User: On this target, what catches my eye is a lone glutamate in a patch crowded with arginines. Which protein is it, and what binder do we start from?

Expert: It is the DUF7344 domain-containing protein from Natrarchaeobaculum sulfurireducens, possibly one domain of it.

Target sequence: MTLYVNRSSAGKDRSVGRGVTPATDDPFSRKQLENVLKNSRRRAVLRRLLTEPDGEQIAVRTLVADVADAEHDATAVTTLLERRQRVHVSLSRTHLPLLESRGFISYDRERGLVSPGRELLAVEDLLEKS

The starting binder is a 78-residue helical minibinder.

Starting binder sequence: SLSKKERKKLEKIFSKPGFKKKFYKYLSGELDLEVFAIVEEAMFYADGDPEKMIDYMLNNYTPEQYKKVFEKLDKIFN

Folding the sequences together gives this model.
């Protein structure tokens, strides 16, 4: 049994431990940013938020549509509506909670809204390289 | 992580002829939505390549998630 199963699995944002750490003493700074950015859907969410004027909130359904539409395959064996349903599950259960846990977004699950988090600008240059 | 045995079984499943067609036609009702969504994402971004699909899931999803994917597919195919 592991005692390290902590409350971060609940997706709650914890400012403790998200503060600036020296790059040489934090093995997670660059590598963790790169791991977040490996996923195309996470990158799409972050890019969409960076282009939103005044840091305004975006509906999860808008992010879902953006991701699903960009993945459209003219030879698809499934409908775009069905794809959006699966993208919604992927974003809501996995990618948005991960992005929130790392401080890149604030995710209001009950209202279905996503806002920029305090770490969002830190990845802007890395997103241009991907 | 996945064991060597689990990885081999999963590779065999993804390598089955016509897996993509079977996945959409027959597995959409057999897999819970999250498992289906994970496999669909992996298949899309790995271009259906079995080894790359496995690597994709290992790199982009948690152990709880990709082990659940393995368990559900193993139950259906074996």
């Amino acid at each position: 049994m592991t005692l390290y199963v902590n409350r971060s699995s609940a997706g709650k944002d914890r400012s403790v431990g998200r503060g600036v750490t020296p790059a040489t003493d934090d093995p997670f700074s660059r590598k963790q940013l790169e791991n977040v950015l490996k996923n195309s859907r996470r990158r799409a969410v972050l890019r969409r938020l960076l282009t939103e004027p005044d840091g305004e909130q975006i509906a999860v359904r808008t992010l879902v549509a953006d991701v699903a539409d960009a993945e459209h395959d003219a030879t698809a064996v499934t409908t775009l509506l069905e794809r959006r349903q699966r993208v919604h599950v992927s974003l809501s259960r996995t990618h948005l909670p991960l992005l929130e846990s790392r401080g890149f977004i604030s995710y209001d699950r009950e209202r279905g809204l996503v806002s920029p988090g305090r770490e969002l600008l830190a990845v802007e240059d890395l997103l241009e390289k991907s | 992580s996945l064991s060597k045995k689990e990885r081999k079984k999963l590779e065999k499943i993804f390598s089955k002829p016509g897996f993509k067609k079977k996945f959409y036609k027959y597995l959409s009702g057999e897999l819970d939505l999250e498992v289906f969504a994970i496999v669909e994402e992996a298949m899309f971004y790995a271009d259906g390549d079995p080894e790359k699909m496995i690597d994709y899931m290992l790199n982009n999803y948690t152990p709880e998630q990709y082990k659940k994917v393995f368990e559900k597919l193993d139950k259906i195919f074996n």

The glutamate is the target's E71, and the arginines around it include the target's R41, R83, R86 and R93. Every structure and every binding effect we discuss is a computed estimate; nothing has been tested in the lab.

User: Let's start with the binder's Y24. After Y24W, how well does this binder bind?

Expert: Probably much less well than before; that is the prediction. Y24 sits on helix 2 and packs against the target's V77 and T78. In the Y24W mutant the model no longer places the binder with confidence, so W24 has no contacts to read. Tryptophan is also aromatic but bulkier, so size may be the problem. The starting design stays the incumbent.

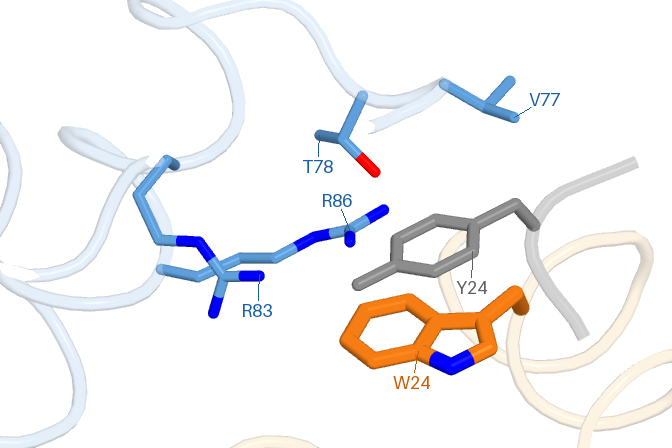
Close-up of Y24W, with the old side chain in gray, the new one in orange and the target's V77, T78, R83 and R86 in blue. Dashes in these pictures mark polar contacts in a single prediction; the text counts only contacts that most of the models share.

User: Next, helix 3, facing that glutamate. If we make Y45E, do we lose affinity?

Expert: Yes, predicted affinity falls sharply. The binder's Y45 packs on the target's S40 and E71 and hydrogen-bonds to E71. The replacement puts one negative charge near another, which probably repels, and it removes the aromatic ring. No trustworthy placement remains for E45. The incumbent is unchanged.

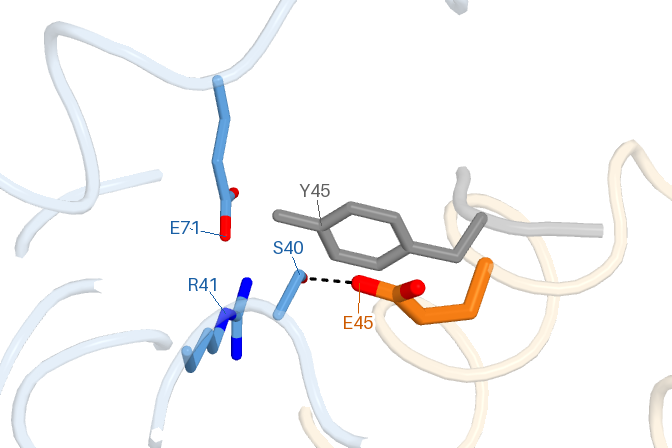
Close-up of Y45E, with the target's S40, R41 and E71.

User: Does A37Q weaken or strengthen binding to the target?

Expert: It weakens it, by a wide margin in the predictions. A37 is a small residue in the middle of helix 3, resting against the target's R86. Glutamine is longer and polar, and there may be no room for it where alanine fits closely. The mutant's pose is too uncertain to show where Q37 would go, so the incumbent holds.

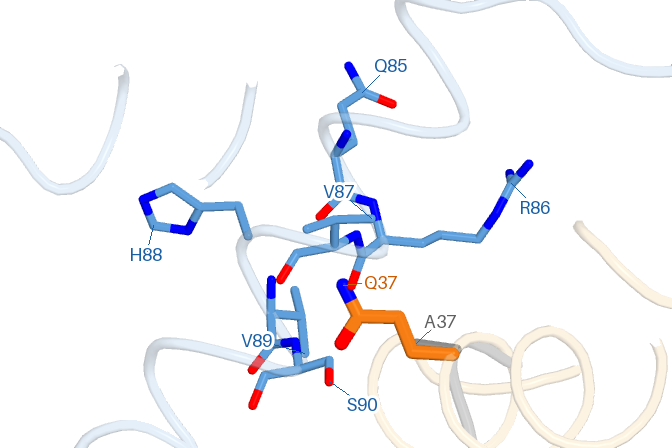
Close-up of A37Q laid onto the incumbent's pose, with the target's Q85, R86, V87, H88, V89 and S90.

User: I'd be very thankful if you could tell me whether the E41K variant loses or gains affinity relative to the incumbent.

Expert: It loses affinity, and the predicted loss is large. On helix 3, the binder's E41 makes a salt bridge with the target's R41 and hydrogen bonds to the target's N39, S90 and H95. Lysine reverses the charge, so attraction to R41 likely becomes repulsion. The model finds no dependable pose for the mutant, and E41 stays.

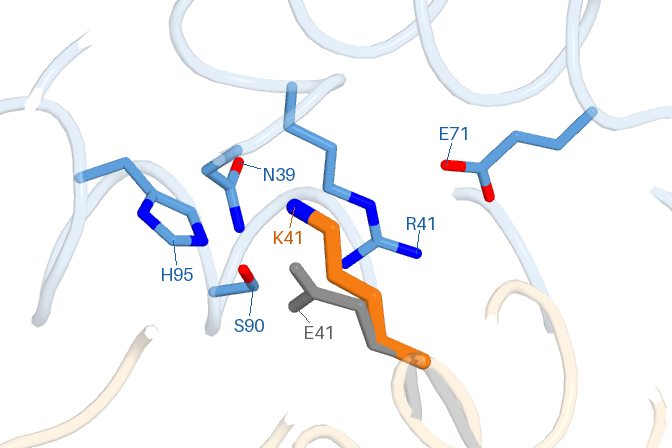
Close-up of E41K laid onto the incumbent's pose, with the target's N39, R41, E71, S90 and H95.

User: Now a loop position. After Y61S, how well does the binder bind?

Expert: Probably far less well than before, by the model's estimate. The incumbent's Y61 hydrogen-bonds to the target's S90 and H95 and packs on its T94. Serine keeps a hydroxyl but has no ring and is much shorter, so it probably can't cover the same surface. With S61 the predicted interface is no longer reliable, and the replacement isn't kept.

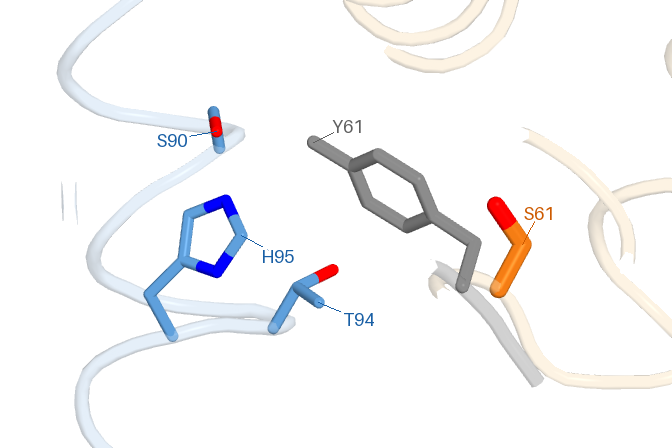
Close-up of Y61S, with the target's S90, T94 and H95.

User: If we make E40P, do we lose affinity?

Expert: Yes, a large drop is predicted. E40, on helix 3, forms salt bridges with the target's R83 and R86 and packs on both. Proline carries no charge and tends to break helices, so the mutant probably suffers on both counts. The modelled placement becomes unreliable, and the incumbent keeps E40.

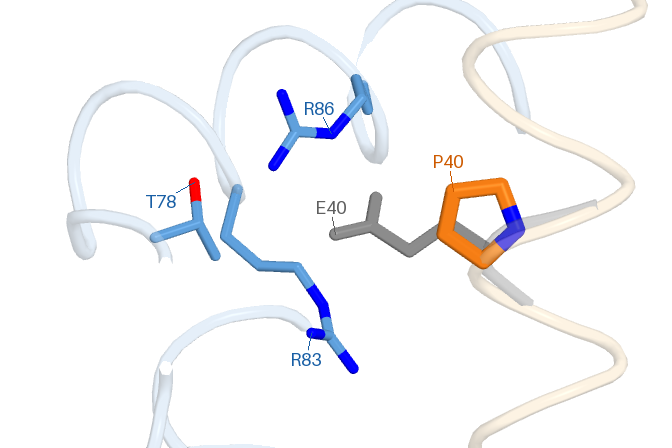
Close-up of E40P laid onto the incumbent's pose, with the target's T78, R83 and R86.

User: Does L33F weaken or strengthen binding?

Expert: It strengthens it, a plain gain in the predictions, so L33F is carried forward as the new incumbent. L33 lies near the start of helix 3 and packs on the target's R86 and V89. F33 keeps V89 and reaches R93 instead of R86. Its flat aromatic ring probably suits an arginine side chain as well as a valine. Nearby contacts shift too: A37 now touches V89, F44 packs on R83 and Y45 adds a hydrogen bond to S40, while Y24 loses V77 and T78, and E34 loses its packing on V89.

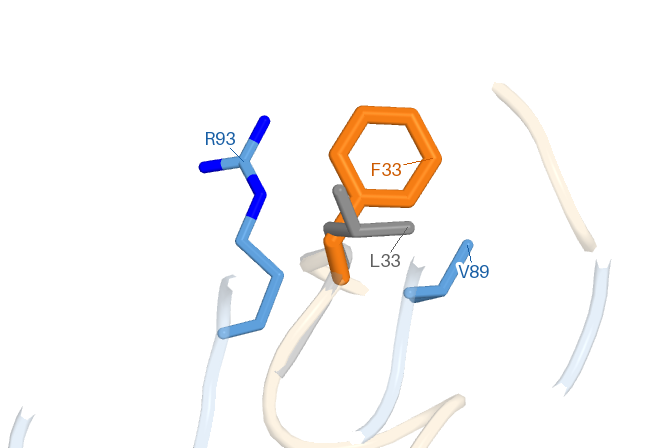
Close-up of L33F, the old binder laid onto the new pose, with the target's V89 and R93.

User: The binder has an E71 of its own, on helix 5. I'd be very thankful to know whether the E71K variant loses or gains affinity relative to the incumbent.

Expert: Neither; predicted affinity is about level. This binder residue, not to be confused with the target's E71, has no steady contact with the target, and neither does K71. A charge reversal away from the interface would be expected to matter little. The replacement isn't adopted.

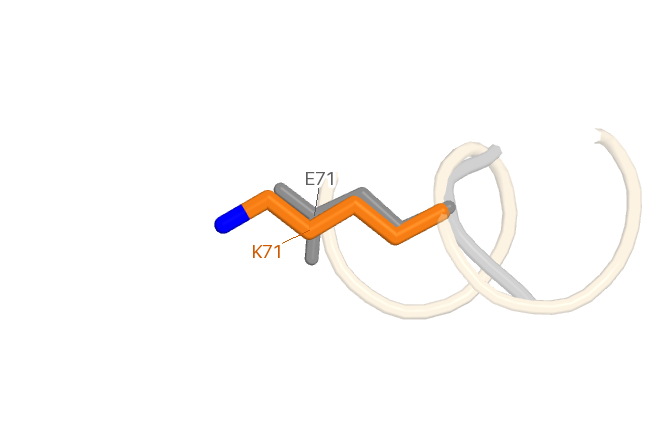
Close-up of E71K in the binder, where no target residue is close enough to be drawn.

User: After F44E, how well does the binder bind? All those arginines make me wonder.

Expert: Probably much less well than before, according to the models. In the incumbent, F44 on helix 3 packs on the target's E71 and R83. E44 does form salt bridges with R41 and R83, yet E40 loses its own with R83, and Y45 loses its hydrogen bonds to S40 and E71. The new charge pairs apparently don't make up for the lost aromatic packing and the disturbed neighbors. F44 stays.

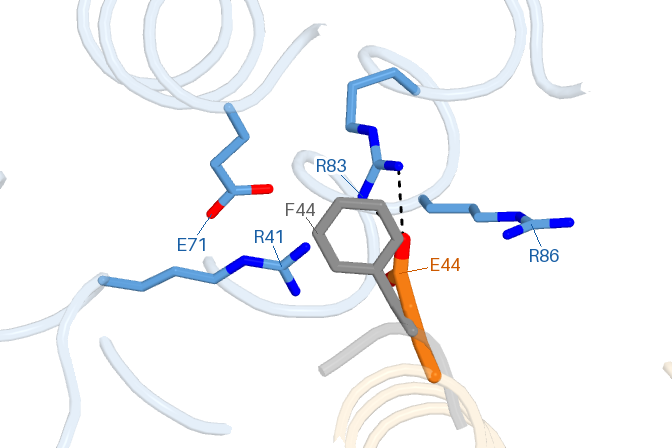
Close-up of F44E, with the target's R41, E71, R83 and R86.

User: Back to 41. If we make E41R, do we lose affinity?

Expert: Yes, and heavily, by prediction. E41 still has its salt bridge with the target's R41 and its hydrogen bonds to N39, S90 and H95. Arginine, like the lysine tried before, sets positive against positive, the likely cause of the loss. Once more the mutant has no dependable pose, and the incumbent stands.

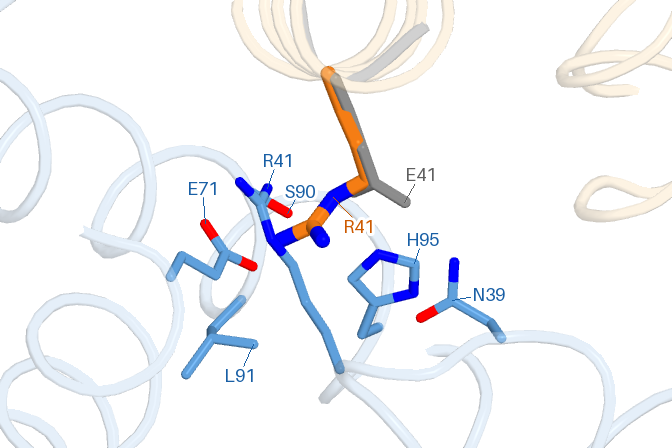
Close-up of E41R laid onto the incumbent's pose, with the target's N39, R41, E71, S90, L91 and H95.

User: And E41P: does it weaken or strengthen binding?

Expert: It weakens it, again with a large predicted loss. Proline can't replace the acid's salt bridge with R41, and in mid-helix it probably disturbs the backbone as well. The mutant's contacts can't be read with any confidence. E41 remains in the incumbent.

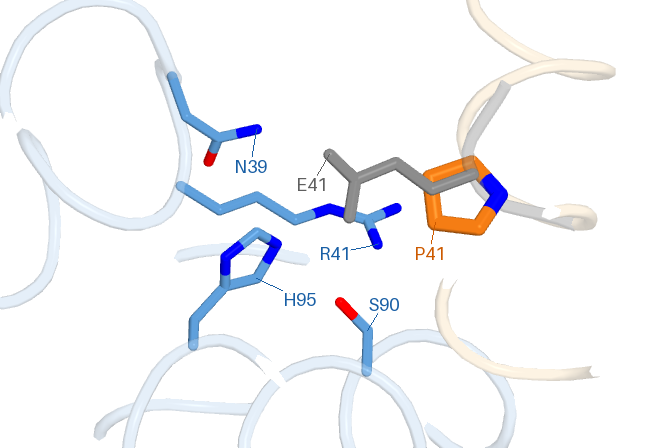
Close-up of E41P laid onto the incumbent's pose, with the target's N39, R41, S90 and H95.

User: I'd be very thankful if you could tell me whether the F36V variant loses or gains affinity relative to the incumbent.

Expert: It loses affinity, far more than slightly, in the predictions. F36 is on helix 3 and packs on the target's R86. Valine is still greasy but smaller and has no ring, so it probably covers that arginine poorly. The model can't settle on a pose for the mutant, and F36 is retained.

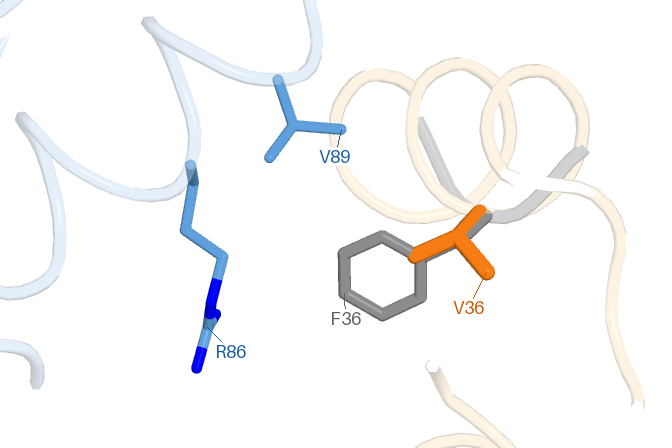
Close-up of F36V laid onto the incumbent's pose, with the target's R86 and V89.

User: After Y45F, how well does the binder bind? It removes only a hydroxyl.

Expert: Probably better than before, a plain predicted gain, and Y45F joins L33F in the new incumbent. Y45 had been packing on the target's E71 and hydrogen-bonding to S40 and E71. F45 keeps the packing and gives up both hydrogen bonds, and Y61 loses its hydrogen bond to H95. So the contacts listed don't explain the gain; they suggest only that the ring matters more here than the hydroxyl.

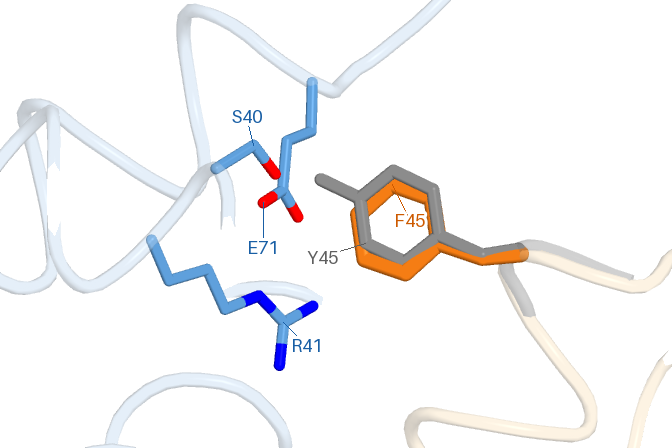
Close-up of Y45F, with the target's S40, R41 and E71.

User: If we make E40D, do we lose affinity?

Expert: No, predicted affinity is kept, about level with the incumbent. E40 now bridges to the target's R83 and packs on R86. D40 holds that bridge, adds one to R86 and still packs there. The retained negative charge probably explains why the shorter acid is tolerated. With no clear gain, the incumbent keeps E40.

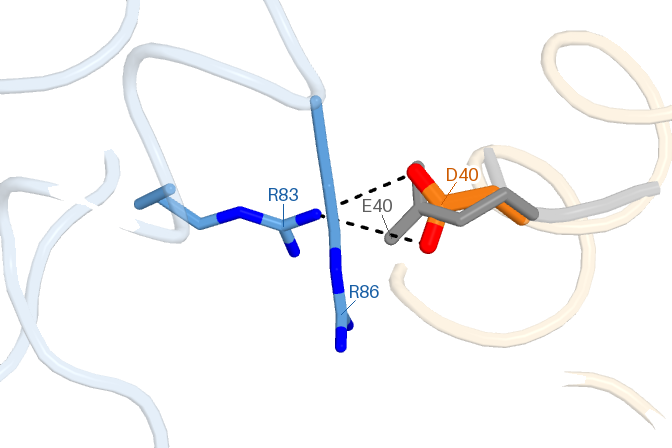
Close-up of E40D, with the target's R83 and R86.

User: Take E40P again, this time with F33 and F45 in place. Does it weaken or strengthen binding?

Expert: It weakens it, with a large predicted loss, just as it did in the starting design. The two phenylalanines don't rescue it: proline still lacks the charge for R83 and is still a poor fit for a helix. No credible pose emerges, and the incumbent is unchanged.

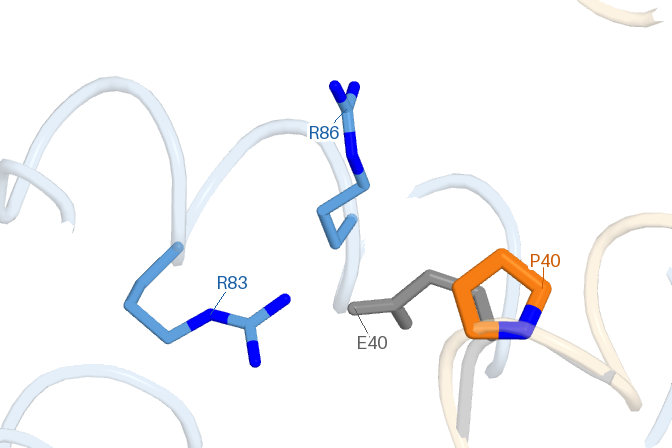
Close-up of E40P laid onto the incumbent's pose, with the target's R83 and R86.

User: I'd be very thankful to know whether the E40M variant loses or gains affinity relative to the incumbent.

Expert: It loses affinity, and the predicted loss is large. Methionine is close to glutamate in length and suits a helix, but it has no charge to pair with R83. That points to the charge as what matters at 40. The mutant's placement is unreliable, so E40 stays.

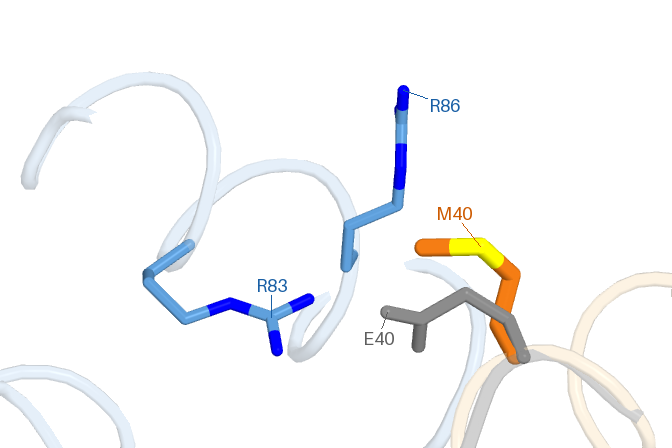
Close-up of E40M laid onto the incumbent's pose, with the target's R83 and R86.

User: Where does that leave us?

Expert: The best design is the starting binder with L33F/Y45F, predicted to bind far better than the start.

Final binder sequence: SLSKKERKKLEKIFSKPGFKKKFYKYLSGELDFEVFAIVEEAMFFADGDPEKMIDYMLNNYTPEQYKKVFEKLDKIFN

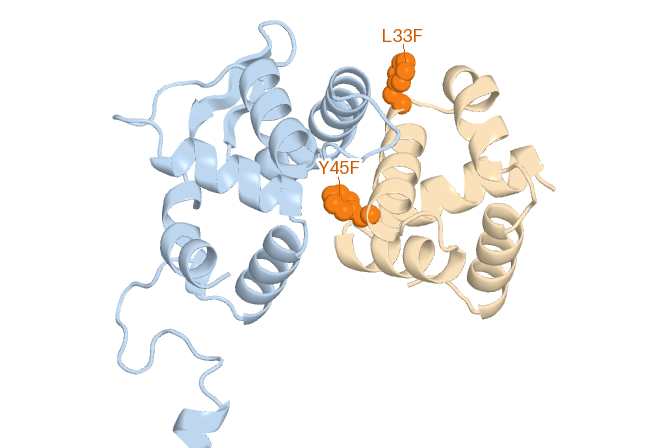
The whole final complex, with the target in pale blue, the binder in pale orange and the side chains that differ from the start as orange spheres.

User: So what does this target want from a binder?

Expert: The predictions favor a helix 3 that brings both acids and aromatic rings to the arginine patch. At 40, keep a negative charge for the target's R83 and R86: aspartate does about as well as glutamate, while methionine and proline fail. At 41, keep glutamate for R41, N39, S90 and H95; lysine, arginine and proline all cost heavily.

Keep phenylalanine at 36 and 44. At 33, phenylalanine is favored over leucine. At 45, next to the target's E71, it is favored over tyrosine, and glutamate does badly. Position 37 should stay small, since glutamine is predicted to be costly.

Keep tyrosine at 24, where even tryptophan does badly, and at 61, where serine does. Y56 and N60 both hydrogen-bond to the target's N39, but no replacement was tried at either, so their importance is open.

Above all, avoid positive charge at 41, proline within helix 3, and trading an aromatic for an acid at 44 or 45. An arginine nearby doesn't make every position a good place for a negative charge.